User: The target is a DUF7352 domain-containing protein from Marinospirillum: MKTVHKFRLECGGALNSLKLRKGFRLVHSEYLVTEKAVFVWIEVPLDLSLPEVQLKLRVFRTGEAIPRNFSYLSSAVDGFGPEAYHIYSLEAQDLVMGQVA

The starting antibody Fv, numbered sequentially along each chain, is: VH: DVQLQESGPSLVKPSQTLSLTCSVTGDSISNGVWSWIRKFPGNRLEYMGYVFDSRLTRYNPSLKSRISITRDTSKNQYYLDLNSVTTEDTATYYCANLGKGYWGQGTLVTVSA VL: DIVLTQSPATLSVTPGNSVSLSCRASQSVSGRVHWYQQKSHESPRLLIKYASQRMSGIPSRFRGRGRGTRFRLSINSVETEDFGMYFCQQSSSSSLTFGGGTKLEIK

Co-folded model of the target and the binder:
């Protein structure tokens, strides 16, 4: 059994840390003009016996340099433009991140 | 100086696929959001969707599984494919970069048996 | 979908007079409303973005204002070149929508 949670992400170089039950999956991302922020919708298991993990996300703009220790997850693109927001997760290259689906 | 030019057939039969090309000069389609818009008889405008990157497209839900927007950055072109057309798809089709104010001249496509 | 209702549908004006065109959104669009002019046999021309930001090359007689659900395009001292269709468009959601248009015609 699963549910979907909505999370606000801060832009501008911030590292956003989300506490999520293992087995989560990002299902949608969008820039919400009324909130002036990027949001992600993440499917999470309702099984309370599953451990929680930290997912660390950073929002990049198109053309911004992306460090190689980040992996692409999703983008929030405005059909009018001019900006697109790209959501990357911090890879645990120096750490094992076997909890991420 | 940026120019967008639609090309493709002006007449398409029902049930066929409508295929259009937008050729862009003066700017690279590798950057920004590149859209298709259509104008029906009676002056109603409909946003159809965009392509940004090979993985990043968004489509008007009303067009759902019938629409595909793709690009070829080596030709600086992007494309509209609309499957299973009916007479209700008769419209003038525009390619555009909305936020920059770039519009093609438009091409009338008539769907008729 | 966010519905944009433009009024009036047709506006007749003598050149030299001023007019105001209305665009009402079915829900708040946070100022992400854009205005286009479309003359016969031409493509839409972006006049105003984000409610009030005039595009480069657009005469100062065109002014946009509004917030929330209510937006207006004003044209001071209408010139003969201004006749045609005017559309508002919103981009506050991923399903971009256009208004039905206002026809500006000579009286």
């Amino acid at each position: 059994m699963k549910t979907v949670h909505k999370f606000r992400l801060e832009c501008g170089g911030a590292l956003n840390s989300l506490k999520l039950r293992k087995g989560f999956r990002l299902v949608h991302s969008e820039y919400l003009v009324t909130e002036k922020a990027v949001f992600v919708w993440i499917e999470v298991p309702l099984d309370l016996s599953l451990p929680e993990v930290q997912l660390k996300l950073r929002v990049f703009r198109t053309g911004e340099a992306i460090p190689r220790n980040f992996s692409y997850l999703s983008s929030a693109v405005d059909g009018f433009g001019p900006e697109a927001y790209h959501i990357y997760s911090l890879e645990a290259q120096d750490l094992v991140m076997g909890q991420v689906a | 100086d940026v120019q967008l030019q639609e090309s493709g057939p002006s007449l398409v039969k029902p049930s066929q696929t409508l295929s259009l090309t937008c050729s862009v000069t003066g700017d690279s389609i590798s950057n920004g959001v590149w859209s298709w818009i259509r104008k029906f008889p009676g002056n109603r405008l409909e946003y159809m969707g965009y392509v940004f990157d090979s993985r990043l497209t968004r489509y008007n839900p009303s067009l759902k599984s019938r629409i595909s927007i793709t690009r070829d950055t080596s030709k600086n072109q992007y494309y509209l494919d609309l499957n299973s057309v009916t007479t209700e798809d008769t419209a003038t089709y525009y390619c555009a970069n909305l936020g920059k104010g770039y519009w093609g001249q438009g091409t009338l496509v008539t769907v008729s048996a | 979908d966010i519905v944009l209702t433009q009024s009036p549908a047709t506006l007749s004006v003598t050149p030299g007079n001023s007019v105001s065109l209305s665009c009402r959104a079915s829900q708040s669009v946070s100022g992400r409303v854009h205005w286009y002019q479309q003359k016969s046999h031409e493509s839409p021309r972006l006049l105003i973005k984000y409610a009030s930001q005039r595009m480069s090359g657009i005469p100062s007689r065109f002014r946009g204002r509004g917030r929330g659900t209510r937006f207006r395009l004003s044209i001071n001292s209408v010139e003969t070149e201004d006749f045609g269709m005017y559309f508002c468009q919103q981009s506050s959601s991923s399903s971009l929508t256009f208004g039905g248009g206002t026809k500006l015609e000579i009286k």

Model: All structures and outcomes here are computed predictions, with no binding measurements behind them.

User: The first trial combines heavy-chain V33L, S35R and Y50L with light-chain R32Y. Heavy-chain V33 and Y50 rest on target G79, which S35 grazes, and Y50 also meets target V77. Light-chain R32 touches target V33 and forms a salt bridge with D78. What happens?

Model: It ranks worse, so the starting Fv remains the working design. No reliable pose emerges, and no single replacement can be blamed.

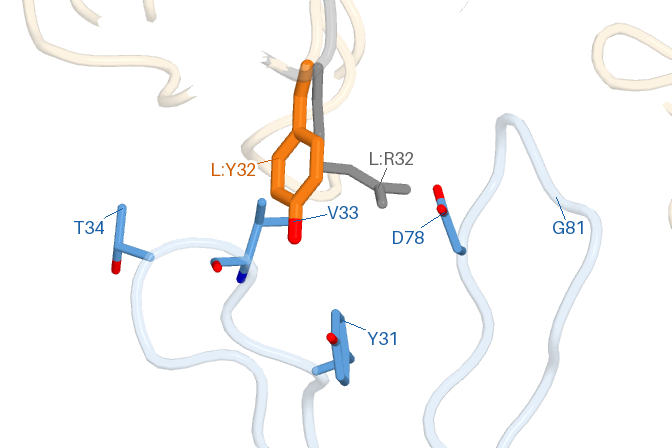
Light-chain R32Y is overlaid on the earlier pose, with the old side chain gray, the new orange, and target residues including V33 and D78 blue. Only one of the repeated predictions is pictured each time, with dashes for its possible hydrogen bonds; a bond that most other predictions lack is treated as absent in the text.

User: What about light-chain S91R? This CDR-L3 serine lies against target F80.

Model: It underperforms in silico and is dropped. Its placement is uncertain, but arginine may be too long and too charged to sit beside the phenyl ring.

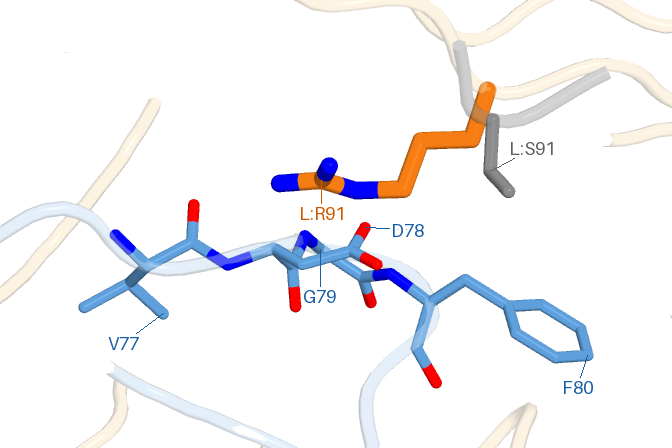
Light-chain S91R is overlaid on the earlier pose near target G79 and F80.

User: And heavy-chain G32S, at a CDR-H1 glycine with no consistent target contact?

Model: This ranks better and becomes the working design. The serine hydrogen-bonds to the backbone of target P82. Heavy-chain V33 gains a backbone hydrogen bond to P82 and contact with target G81, and heavy-chain S35 bonds to the target G79 backbone, though heavy-chain F52 loses target V77. Being less flexible than glycine, serine may steady CDR-H1.

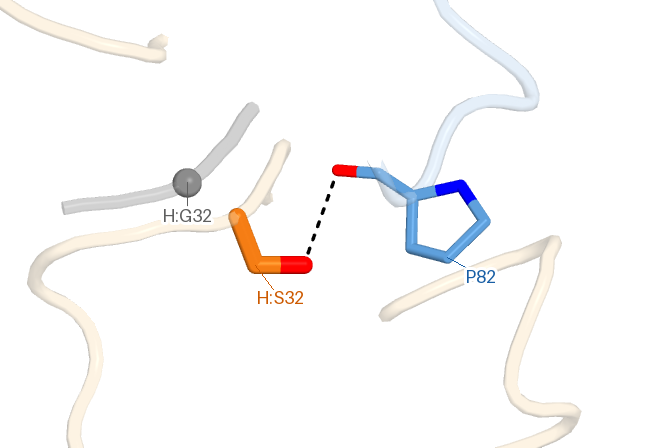
Heavy-chain G32S is shown beside target P82.

User: Light-chain S92, in CDR-L3, only brushes target E30. What does S92N do?

Model: The ranking is essentially unchanged, and serine stays. Asparagine finds no lasting contact, suggesting a peripheral position.

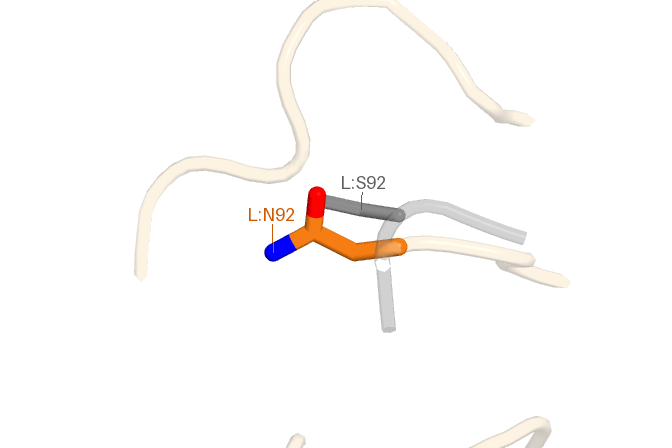
Light-chain S92N appears with no target residue close enough to draw.

User: How does light-chain S91W fare, replacing the serine against target F80?

Model: It ranks far worse and is discarded. No dependable pose results; as with arginine, the likely problem is too little room.

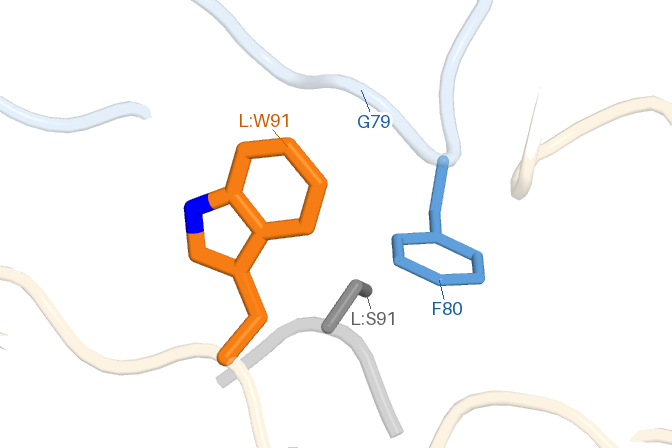
Light-chain S91W is shown with target G79 and F80.

User: Next come heavy-chain N31L and light-chain R32K, each in its chain's first CDR. The asparagine touches target T62. The arginine now forms salt bridges with target E30 and D78 and bonds to the Y31 backbone.

Model: The pair outperforms the working design in silico and is kept. Leucine still meets T62, lysine retains only the E30 salt bridge, and heavy-chain S32 loses its hydrogen bond to target P82. These contacts do not explain the gain, and neither replacement can be credited alone.

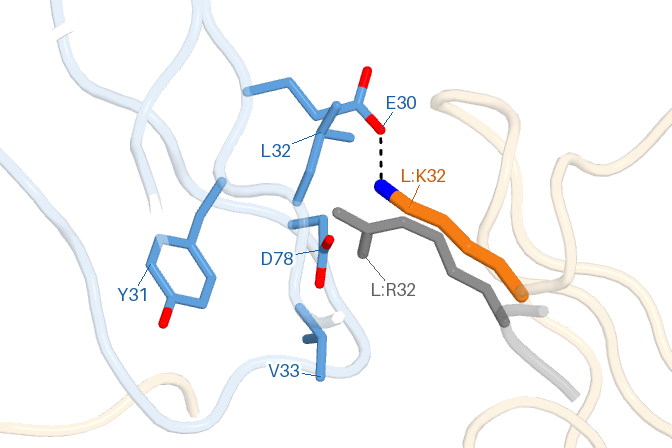
Light-chain R32K is shown near target E30, Y31 and D78.

User: What of heavy-chain L56Y, G99Y and K100W with light-chain Y50L? Heavy-chain L56 touches target S75, G99 shares a backbone hydrogen bond with target F80, and K100 meets target P82. Light-chain Y50 covers target V33 and F80.

Model: The set is predicted to diminish binding sharply and is dropped. The complex has no clear arrangement. Bulky rings in CDR-H3 might crowd the target loop, though no cause is isolated.

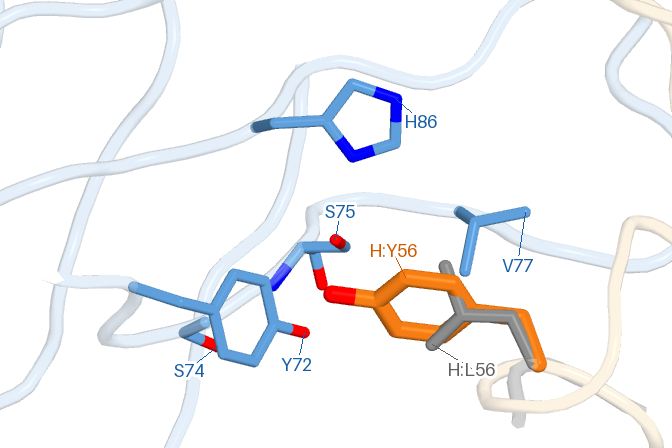
Heavy-chain L56Y is overlaid on the earlier pose near target S75, V77 and H86.

User: Consider heavy-chain V33E, Y50L, F52D and N97R. V33 contacts target G79 and P82, Y50 spans target V77 to G79, F52 meets target T62, A84 and H86, and N97 skims target P82.

Model: This ranks far worse, leaving the working design unchanged. Without a trustworthy pose the reason is tentative, but removing aromatic rings and putting charges into a closely packed patch is probably costly.

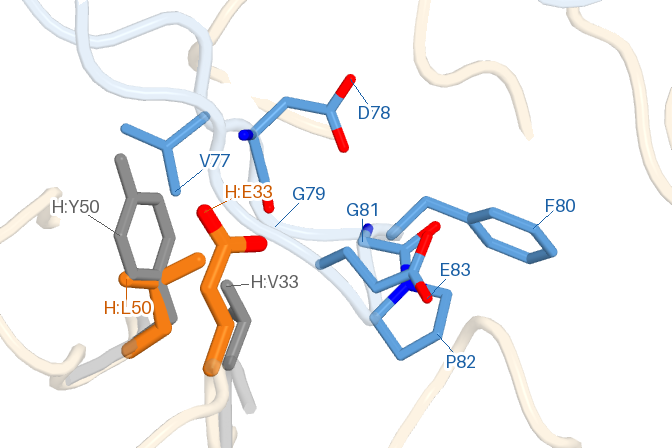
Heavy-chain V33E and Y50L are overlaid on the earlier pose along target V77 to E83.

User: And heavy-chain L98S and K100S with light-chain K49F and S91I? Heavy-chain K100 touches target P82, and the other three surround target F80.

Model: The combination underperforms badly in silico and is set aside. No convincing pose emerges. Losing leucine on one side of F80 while adding bulk elsewhere may spoil its pocket.

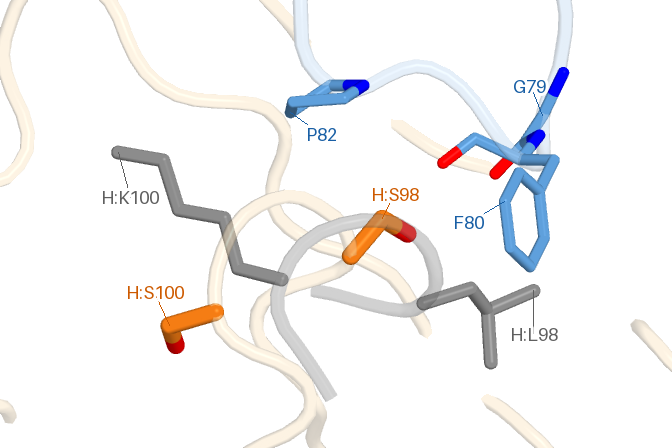
Heavy-chain L98S and K100S are overlaid on the earlier pose near target F80 and P82.

User: Light-chain Q53, in CDR-L2, scarcely reaches target V33. What follows from Q53M?

Model: It is predicted to boost binding and joins the working design. Methionine settles against that valine, whose nonpolar side chain probably suits it better than it suits glutamine's amide.

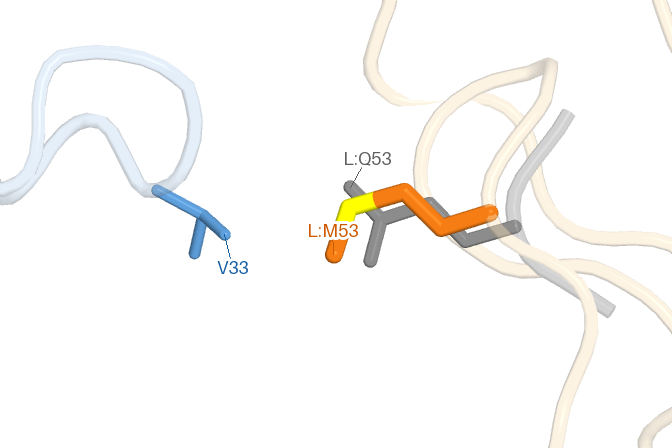
Light-chain Q53M is shown beside target V33.

User: Now take heavy-chain V33F, Y50N and N97M with light-chain K49M. Heavy-chain V33 contacts target G79, G81 and P82, Y50 covers target V77 to G79, and N97 grazes target P82. The light-chain framework lysine touches target F80.

Model: It ranks far worse and is not kept. Phenylalanine preserves the backbone bond to P82 but shifts onto target V77, E83 and A84. Asparagine bonds to the G79 backbone while heavy-chain S35 stops doing so. The methionines meet P82 and F80, and other contacts appear, including a hydrogen bond from light-chain Y50 to target D78. These gains may fail to repay the lost packing around G79.

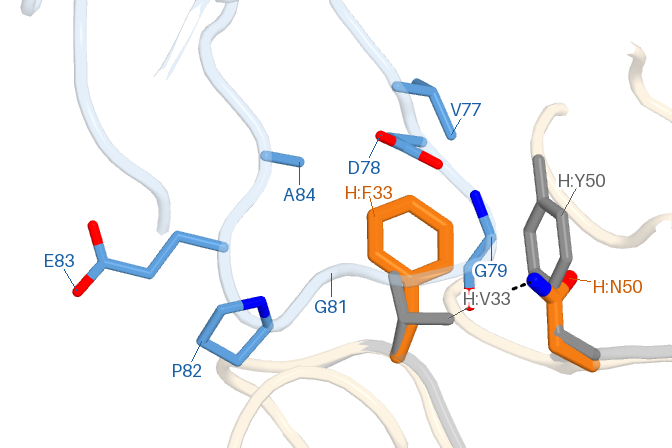
Heavy-chain V33F and Y50N are shown near target V77, G79, P82 and A84.

User: Heavy-chain S32 now has only slight contact with target P82. What does the reversion S32G do?

Model: Predicted binding diminishes greatly, so serine stays. The pose becomes uncertain, which fits serine shaping the loop even when it makes little direct contact.

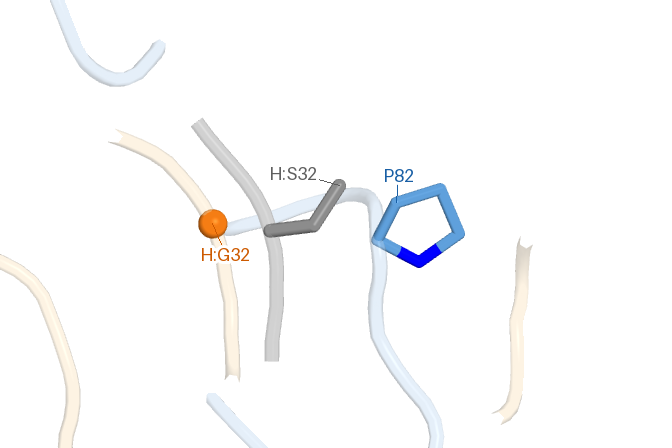
Heavy-chain S32G is shown with target P82.

User: How about heavy-chain L31R with light-chain S91R, where the old residues touch target T62 and F80, respectively?

Model: They underperform heavily in silico and are dropped. No reliable pose is found. S91R is already unfavorable alone in an earlier design, so the effect of L31R is unclear.

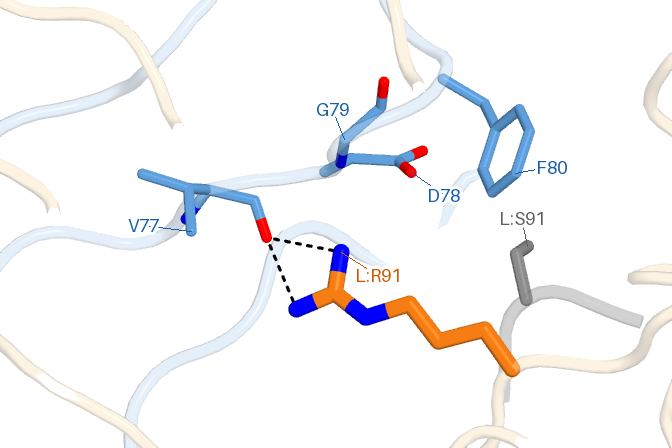
Light-chain S91R is shown near target V77 to F80.

User: And heavy-chain S32E, at the serine grazing target P82?

Model: That ranks worse, and serine is retained. Glutamate does lie against P82, so contact alone does not explain the result. The loop may prefer a small, neutral residue less flexible than glycine.

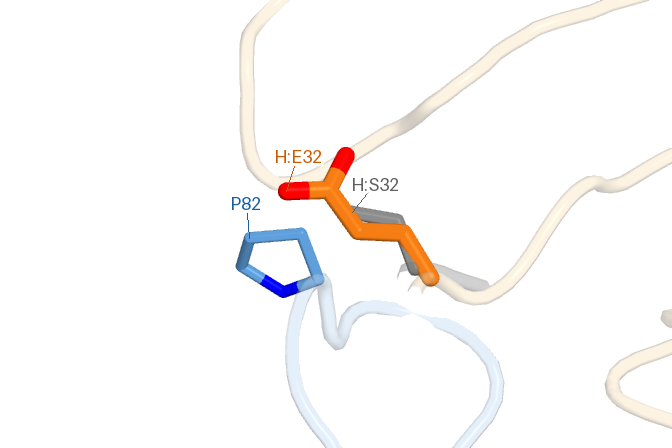
Heavy-chain S32E is shown beside target P82.

User: Another trial combines heavy-chain L56F and K100Y with light-chain A51V and L96M. Heavy-chain L56 and K100 touch target S75 and P82, respectively. Light-chain L96 meets target G79, while A51 has no regular contact.

Model: It outperforms the working design in silico, and all four are carried forward. In CDR-H2, phenylalanine keeps S75 and adds target V77, which heavy-chain F52 also regains. In CDR-H3, tyrosine keeps P82 and hydrogen-bonds to target E83. Methionine reaches both target G79 and F80, although light-chain L46 loses F80, and the new valine stays off the target. Broader coverage of the loop plausibly helps, but the credit cannot be divided.

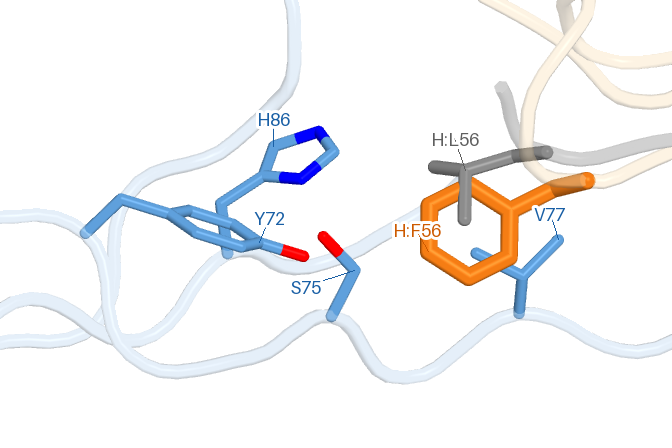
Heavy-chain L56F is shown with target Y72, S75, V77 and H86.

User: What does heavy-chain V33L do alone? The valine rests on target G79 and shares a backbone hydrogen bond with P82.

Model: It ranks worse, so valine stays. Leucine keeps the hydrogen bond but trades G79 for target V77 and E83. Heavy-chain Y50 loses target D78 and heavy-chain F52 loses V77, while light-chain Q89 gains target F80. Like phenylalanine, leucine seems too large to nestle against G79.

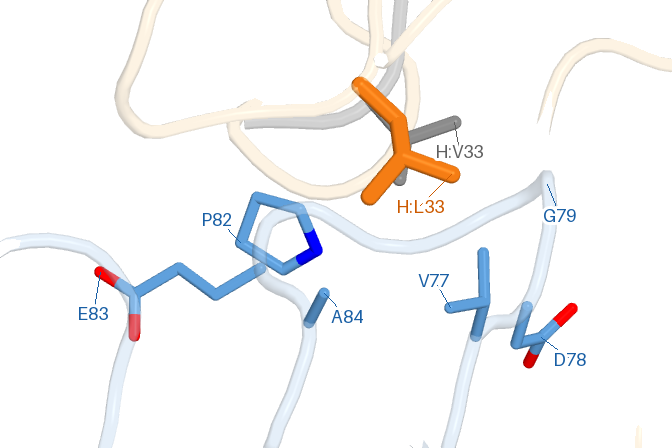
Heavy-chain V33L is shown near target V77, G79, P82 and E83.

User: Which design is best overall?

Model: The working design with heavy-chain N31L, G32S, L56F and K100Y and light-chain R32K, A51V, Q53M and L96M ranks far better than the start, and its interface is confidently predicted: VH: DVQLQESGPSLVKPSQTLSLTCSVTGDSISLSVWSWIRKFPGNRLEYMGYVFDSRFTRYNPSLKSRISITRDTSKNQYYLDLNSVTTEDTATYYCANLGYGYWGQGTLVTVSA VL: DIVLTQSPATLSVTPGNSVSLSCRASQSVSGKVHWYQQKSHESPRLLIKYVSMRMSGIPSRFRGRGRGTRFRLSINSVETEDFGMYFCQQSSSSSMTFGGGTKLEIK

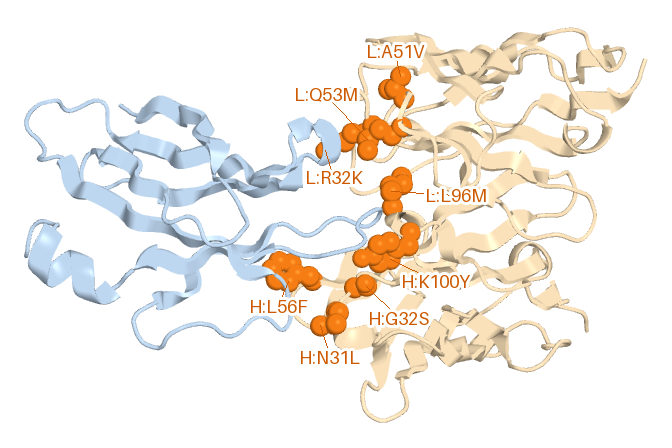
The whole final complex shows the target in pale blue, the binder in pale orange and the changed side chains as orange spheres.

User: What does this target want from a binder?

Model: The predictions favor a close fit around the target loop from D78 to E83. Target F80 sits among heavy-chain L98 and light-chain H34, K49, Y50, M96 and a small S91. Compact heavy-chain V33, S35 and G99 hydrogen-bond to the loop's backbone, with S32 probably steadying CDR-H1.

Around this core, the favored design uses aromatics: heavy-chain Y50, F52 and F56 near target V77, and heavy-chain Y100 at target P82 and E83. Nonpolar light-chain M53 meets target V33, and positively charged light-chain K32 pairs with target E30.

The predictions disfavor bulk at light-chain 91 or heavy-chain 33, glycine or glutamate at heavy-chain 32, and combinations that strip aromatic rings from the interface.